# A nanobody at the charged surface of a Panacea domain

A lysine on a target loop, just past the end of a strand, lay between neighboring aspartates of the starting binder. It belonged to a site rich in charged side chains on the antitoxin SocA-like Panacea domain-containing protein from Bacteroidales. The binder was a 122-residue nanobody (VHH).

Target sequence: MKTIDQILKIKAVVLYILKAFPEGVDYIHLFKVMYFAQQDQLKEYGLPIMYDTFVARKHGPVPALTYKVLRGIEGKADLSSPELKDFADSLNIAISQDGHQLVLASKNAECDMDELSVADVKMLNKWIEKCKDVESFDLSDKSHEDRAWKRAKRQADKTGEDSKITMYDMAAAAGASKDMLCVIRDRQSVQKALSWI

Starting nanobody: ELQLVESGGGLVQAGGSLTVSCAASGRTISTYIMAWSRQAPGKERELVAGINDDGVTKYADTVKGRFTISRDNAKNTLYLQMNSLKPEDTAMYYCAATDDGGLLNPDDYDYWGQGTQVTVSG

Predicted complex (target, then binder):
């Protein structure tokens, strides 16, 4: 999948979630909806919702490209790439301080529903509902029980570098069948071969 | 709120050594990831050393083997021991801290000091 298609899908996911939180959403809620929906989609269908890379951080899994872009909107990351600058601008997101947390709100940016399949929307709605009334630190604690996060976090703590939470590990942690795990592994092998282009 | 103040900079001869310190206040550093960054005139800021709360360290290739980062959580202080100094090490040295992030990723650091000047003559 090429960078522009990756960006368009991530943008649609983020804006879809933000529309469900009209008063704004903190980073922990946003990232945990994204992670759990992706994990559940991989378990059920063997395909991701979005092609962002999740890394294991202190407060749970974090989508690395999305986080970098949001840090750029805060003025804390350098978005040297024109594509990333355009992505950040097109999100049309305001970031404000609410106590000790940063809160993200959409400034009427429109979600491109053509980027989201019926399955994507159902999974996003499911996890928006499951997360919206849970306190942020409780969501973080729930993500710490995830075996995929634990494995990657242990590696990150040893090296001092971010460690990727693989799609295979996400599905396995969610209890995907052995047949589904084989499908995911085979797709990753094909995708890796094609990315050489 | 966490505040960071650097000290110990100065003028030193090439081949010499210097230790710079970063005193933290407002909060303890025990759970923070800490780093040293430097910026020479007209150049981009560069992270040179990082240390996490478990004591794992990472260094930029330009300083590896010559610089040592360390922390003393009891004194709430971060250190950078600089040996075999070169004129290229001349820069303003900044202390940085974050709750979470990669050791040498400047985009992850939320708290920054005002810096201490290190000048290596040659």

All structures and effects on binding were computed, and none was measured. Residues are numbered sequentially along each chain, without an antibody numbering scheme. Every edit was made in the binder, on the best design so far, called the template. Both chains have a Lys58, so that name needs particular care.

The third binding loop, CDR3, supplied most of the starting interface. Its Asp99, Asp100, Asp108 and Asp110 faced a basic stretch of the target that included Arg57, Lys58, Arg71 and Lys76, while its Leu103 lay against target Gly160. From CDR2, binder Lys58 formed a salt bridge with target Glu161.

## CDR1, CDR2 and the middle of CDR3

The Thr31→Asp + Ile33→Val mutant was predicted to keep roughly the affinity of the template, and was not carried forward. Like the threonine, binder Asp31 only grazed target Lys58, and position 33 had no lasting contact with either side chain. A salt bridge appeared between binder Asp107 and target Lys68, without evident benefit.

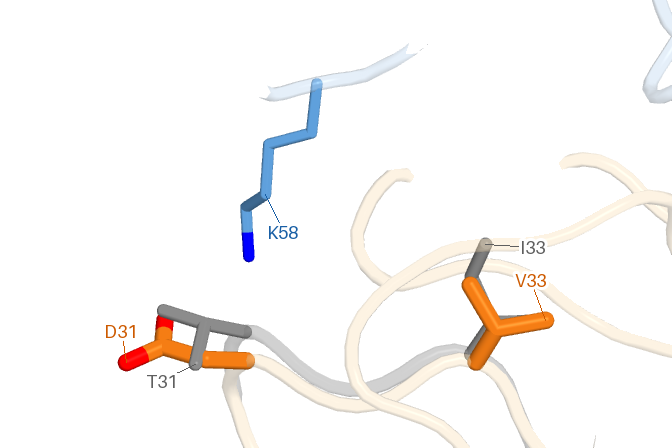
Thr31→Asp + Ile33→Val near target Lys58, with old side chains in gray, new ones in orange and target residues in blue. Dashes in these pictures mark polar contacts in a single prediction; the text goes by what most predictions agree on, which may be fewer bonds.

In terms of predicted binding, Gly101→Ile + Leu103→Ile was a large step backward from the template. Binder Gly101 had brushed target Arg57, while binder Leu103 had rested on target Gly160 and shared a backbone hydrogen bond with it. The mutant could not be placed reliably on the target. Isoleucine branches close to the backbone and may have distorted the loop at either position.

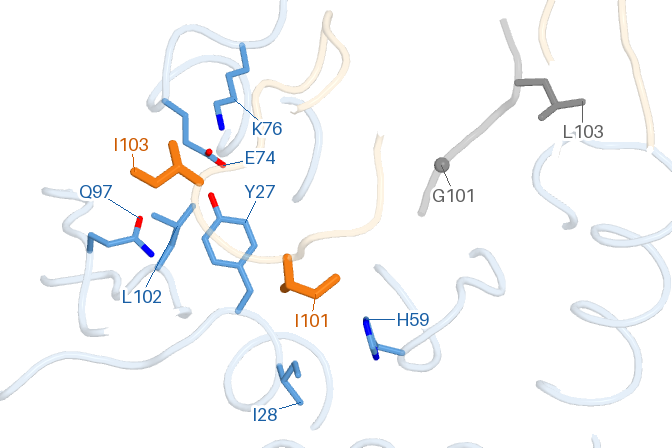
Gly101→Ile + Leu103→Ile laid onto the template's pose, with target residues including Tyr27, His59 and Lys76.

Met34→Leu + Asp54→Gly + Gly102→Pro was expected to strengthen the complex, and this mutant became the template. Losing binder Asp54 removed a negative charge near target Asp157. Where the glycine at 102 had only skimmed the surface, proline packed against target Glu161 and Asp162, and binder Asn52 gained a hydrogen bond to the backbone of target Asp157. Position 34 stayed out of contact. Less repulsion and a stiffer loop were both plausible causes, but the edits arrived together.

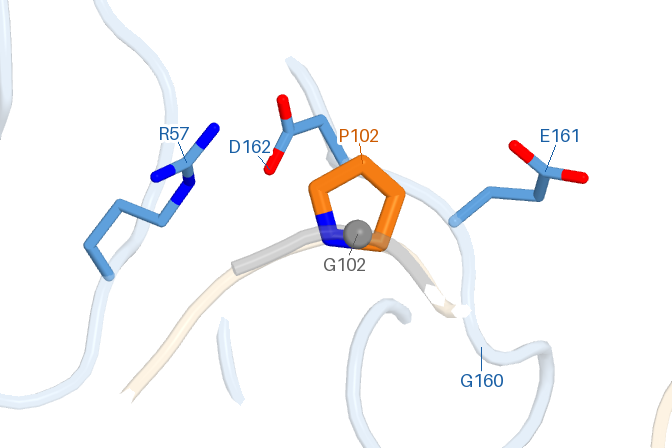
Gly102→Pro with target Arg57, Gly160, Glu161 and Asp162.

The Pro106→Met mutant showed essentially unchanged binding in the model, so the template stayed. Neither residue made steady contact with the target, which probably explained the tolerance.

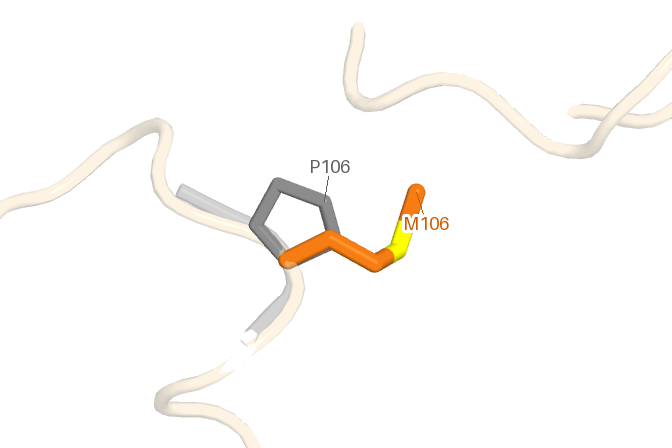
Pro106→Met, with no target residue near enough to be drawn.

Gly54→Asn + Pro102→Gly + Pro106→Glu yielded a binder predicted to grip the target less firmly than the template did. Restoring glycine at 102 gave up the packing on target Glu161 and Asp162, and binder Asn52 lost its hydrogen bond. Positions 54 and 106 remained clear of the target, and a new salt bridge from binder Asp53 to target Lys58 did not make up the difference. This supported a role for Pro102 without isolating it.

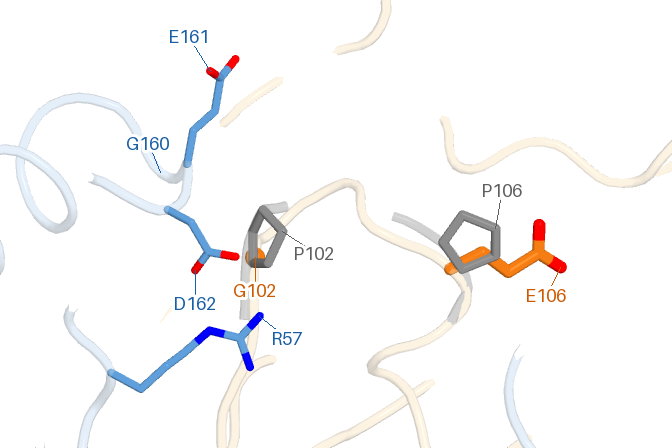
Pro102→Gly + Pro106→Glu with target Arg57, Gly160, Glu161 and Asp162.

## The face around target Arg57 and Lys58

As a variant of the template, Asp100→Trp + Asp108→Gly was computed to be a far weaker binder. Binder Asp100 had nestled against target Arg57 and Lys58 and hydrogen-bonded to that lysine's backbone, while binder Asp108 had paired with the arginine. No dependable pose emerged for the mutant. A bulky indole, the loss of both charges or a looser loop could each have contributed.

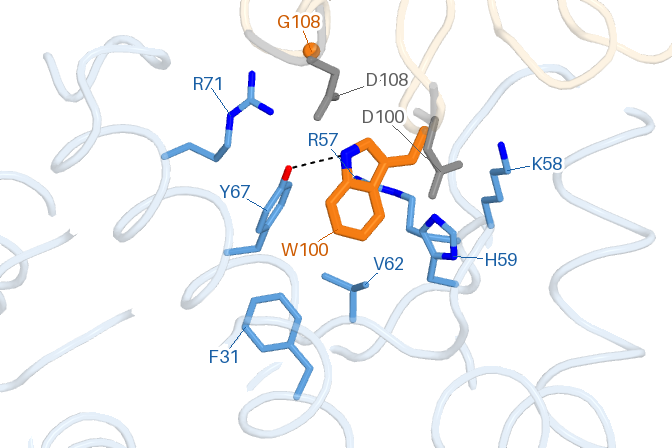
Asp100→Trp + Asp108→Gly with target residues including Arg57, Lys58, His59 and Arg71.

The Asn52→Lys + Asp100→Gln mutant was predicted to lose a great deal of affinity. Its contacts did not explain why. Binder Lys52 exchanged a hydrogen bond to the backbone of target Asp157 for a salt bridge with that residue, and binder Gln100 kept the aspartate's contacts. Both edits made the binder more positive, which may have suited this basic face poorly.

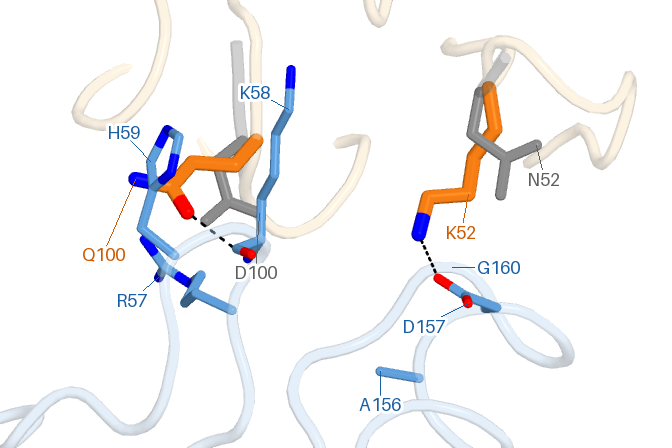
Asn52→Lys + Asp100→Gln with target residues including Arg57, Lys58 and Asp157.

For predicted binding, Asp108→Asn was an improvement over the template, and it was carried forward. The edit surrendered a salt bridge with target Arg57, leaving the neutral amide in only glancing contact with target Arg57 and Arg71. Elsewhere, binder Asp100 gained a salt bridge to target Lys153, though it also neared the like charge of target Asp157, and binder Pro102 stopped packing on target Glu161. Removing one charge from a very acidic loop may have let it settle more favorably. An existing salt bridge was evidently not always worth keeping.

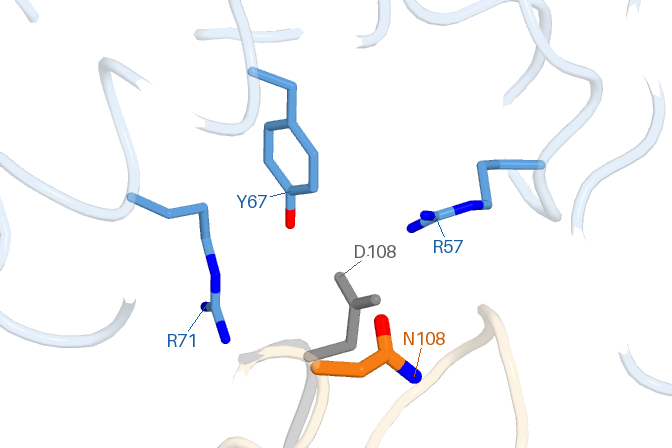
Asp108→Asn with target Arg57, Tyr67 and Arg71.

Asp99→Gln + Asp107→Trp was expected to weaken the complex. By this stage binder Asp99 made only light contact with the target, as did its replacement. Binder Asp107 had packed on target Ala77 and formed hydrogen bonds through its own backbone to target Arg71 and to the backbone of target Asp78. Tryptophan lay across target Lys76, Ala77 and Asp78 without those bonds, and binder Asp100 lost its bridge to target Lys153. Broader packing apparently could not replace the polar contacts.

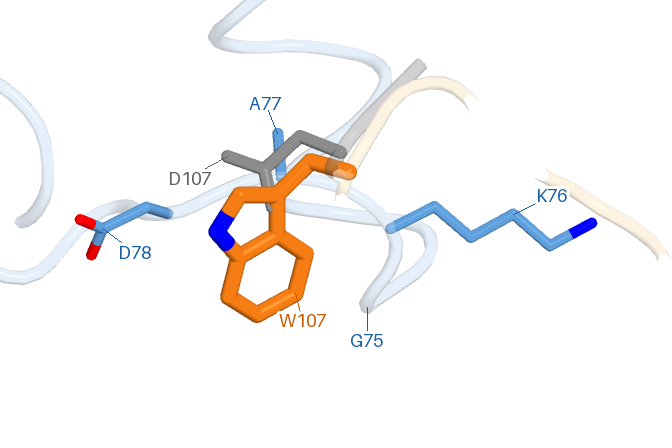
Asp107→Trp with target Gly75, Lys76, Ala77 and Asp78.

The Asp53→Glu + Thr98→Ala mutant showed better modelled binding and became the template. Binder Asp53 had lacked a steady partner, whereas glutamate, one methylene longer, formed a salt bridge with target Lys58. The backbones of binder Thr31 and Asp99 also gained hydrogen bonds to that lysine. The extra reach was an appealing explanation, although Ala98, itself out of contact, might have helped by reshaping the base of CDR3.

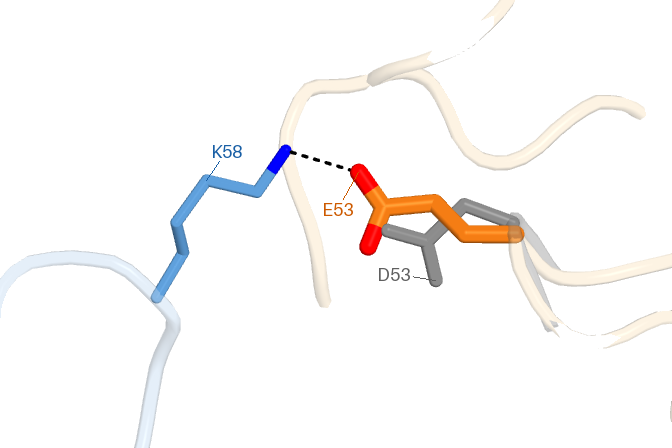
Asp53→Glu with target Lys58.

Lys58→Arg + Asp100→Gly + Asp107→Ser gave a binder predicted to hold the target far less firmly. Binder Arg58 preserved the salt bridge with target Glu161, and Ser107 kept the old contacts apart from the bond to target Asp78. Binder Gly100, however, lost everything the aspartate had provided. Target Lys58 also switched its salt bridge from binder Glu53 to Asp99. The missing side chain at 100 was the likeliest cause, though it was not tested alone.

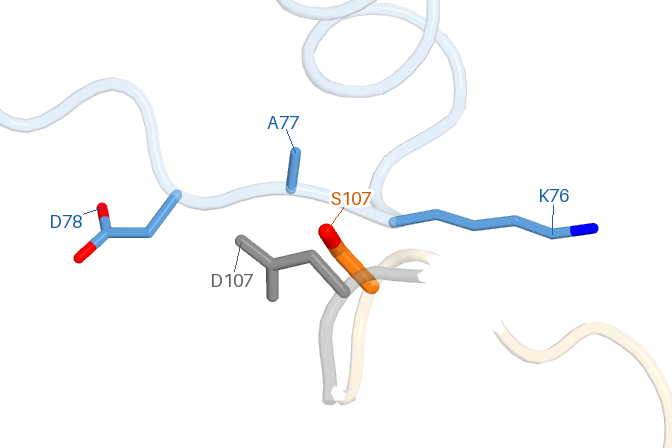
Asp107→Ser with target Lys76, Ala77 and Asp78.

## The CDR3 backbone and the edge near target Arg71

Relative to the template, Gly101→Pro + Pro102→Ala + Tyr109→Met was a much weaker binder in the prediction. Binder Pro102 had leaned on target Asp162, while binder Gly101 and Tyr109 had scarcely met the target. The mutant's placement was too uncertain to assign new contacts. Shifting the proline by one position may have imposed an unsuitable turn, but the lost tyrosine could also have mattered.

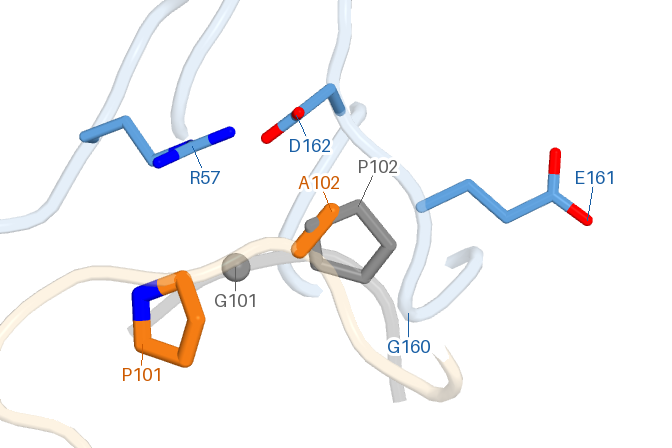
Gly101→Pro + Pro102→Ala with target Arg57, Gly160, Glu161 and Asp162.

The Tyr109→Glu mutant was predicted to lose much of its affinity. Both side chains merely brushed target Arg71, so direct contact did not account for the drop. Farther away, binder Asp100 lost target Lys153 and binder Lys58 left target Gly160, although binder Asp99 gained a salt bridge to target Lys58 and binder Pro102 regained target Glu161. These scattered shifts suggested that the aromatic ring had supported the shape of CDR3.

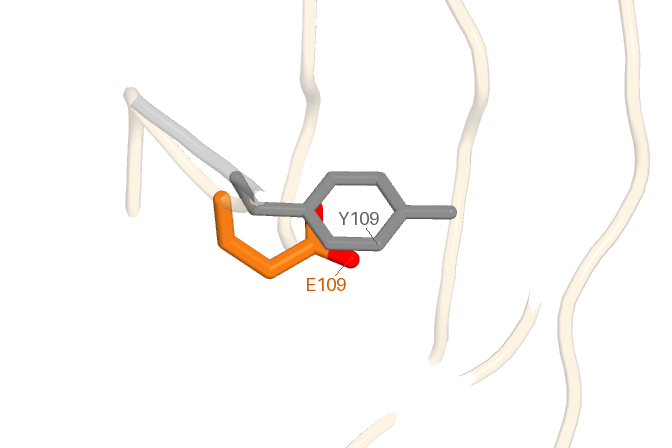
Tyr109→Glu, with no target residue near enough to be drawn.

## Between target Lys58 and the Lys153 to Asp162 segment

In terms of computed binding, Arg27→Phe + Val56→Trp + Asp100→Arg was a major step backward. Binder Arg27 had made no steady contact, Val56 had rested against target Lys158, and Asp100 had sat among target Arg57, Lys58 and Lys153. The mutant had no trustworthy pose. An arginine among those positive charges would probably have been repelled, though the new aromatic residues could have added to the loss.

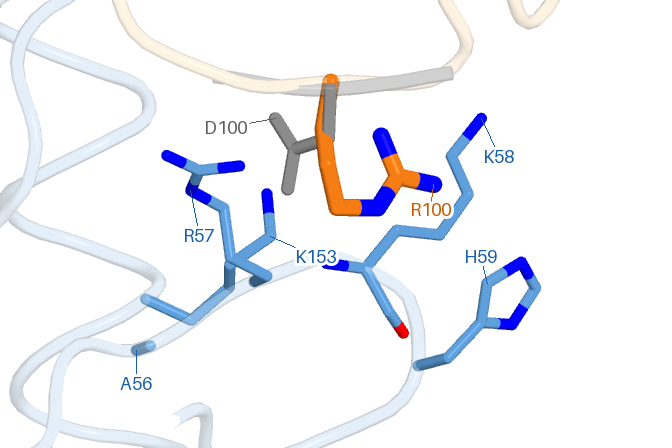
Asp100→Arg laid onto the template's pose, with target Ala56, Arg57, Lys58, His59 and Lys153.

Glu53→Lys + Gly101→Pro was expected to weaken the complex greatly. The charge reversal removed the salt bridge to target Lys58, which also lost its hydrogen bonds to binder Thr31 and Asp99. Binder Pro101 made a backbone hydrogen bond to target Arg57 and packed against target Gly160 and Glu161, but neighboring Asp100 lost target Lys153. The new contacts seemed to be worth less than those that vanished.

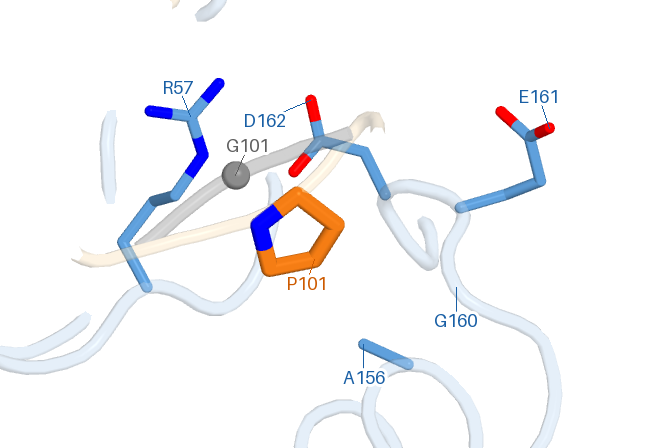
Gly101→Pro with target Arg57, Ala156, Gly160, Glu161 and Asp162.

Val56→Tyr yielded a binder modelled to grip less firmly than the template. Valine had packed against target Lys158, and tyrosine extended that contact to target Thr159 and Gly160. Binder Lys58 meanwhile lost its own packing on that glycine, so the larger ring may have displaced a useful neighbor.

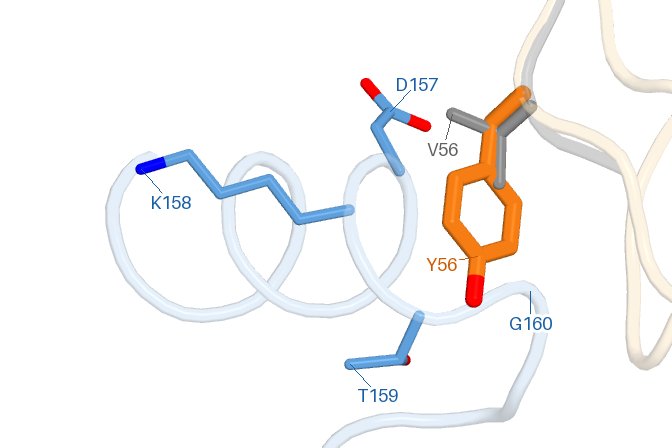
Val56→Tyr with target Asp157, Lys158, Thr159 and Gly160.

As a variant of the template, Asp100→His was predicted to be a weaker binder. Histidine retained the packing on target Arg57 and Lys58 and the hydrogen bond to the lysine's backbone. It lacked the salt bridge to target Lys153, however, and binder Asp107 lost its bond to target Asp78. This single edit suggested that a negative charge at 100 was valuable despite nearby target Asp157, in keeping with every other mutant that replaced it.

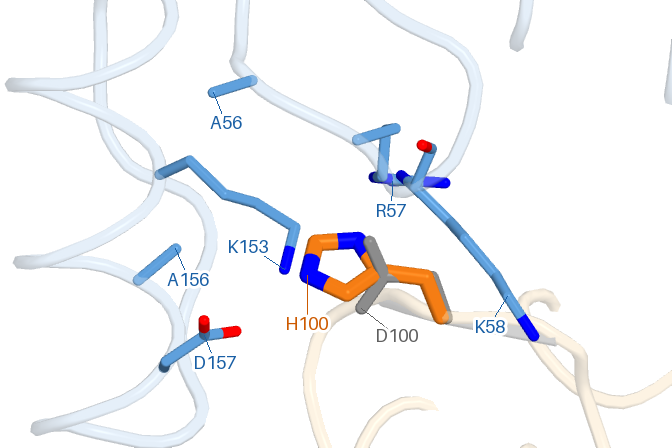
Asp100→His with target residues including Arg57, Lys58, Lys153 and Asp157.

## The whole interface

The best design carried Met34→Leu + Asp53→Glu + Asp54→Gly + Thr98→Ala + Gly102→Pro + Asp108→Asn. It was predicted to bind far better than the starting nanobody, with a confidently modelled interface.

Final nanobody: ELQLVESGGGLVQAGGSLTVSCAASGRTISTYILAWSRQAPGKERELVAGINEGGVTKYADTVKGRFTISRDNAKNTLYLQMNSLKPEDTAMYYCAAADDGPLLNPDNYDYWGQGTQVTVSG

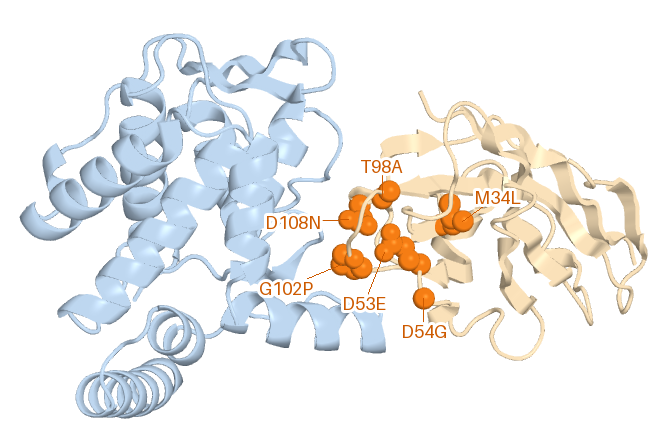
The final complex, with the target in pale blue, the binder in pale orange and side chains that differ from the start as orange spheres.

The predictions favored well-placed acidic side chains on the binder: Asp100 among target Arg57, Lys58 and Lys153, and Glu53 reaching target Lys58. Binder Asp107 hydrogen-bonded to target Arg71 and Asp78, and binder Asp110, which was never edited, paired with target Arg71 and Lys76. Negative charge was not welcome everywhere, since neutral asparagine was preferred at 108 and the best design had shed the acid at 54, near target Asp157.

Along target Asp157 to Asp162, the favored binder offered a hydrogen bond from Asn52, a compact Val56, a positive Lys58 and a closely fitting Gly101, Pro102 and Leu103, although several of these were only tested in combination. It also kept Tyr109, despite how little that residue touched the target. The predictions argued against replacing Asp100, reversing the charge at 53, putting branched or rigid residues at 101, and adding aromatic bulk at 56 or 107 merely to cover more surface.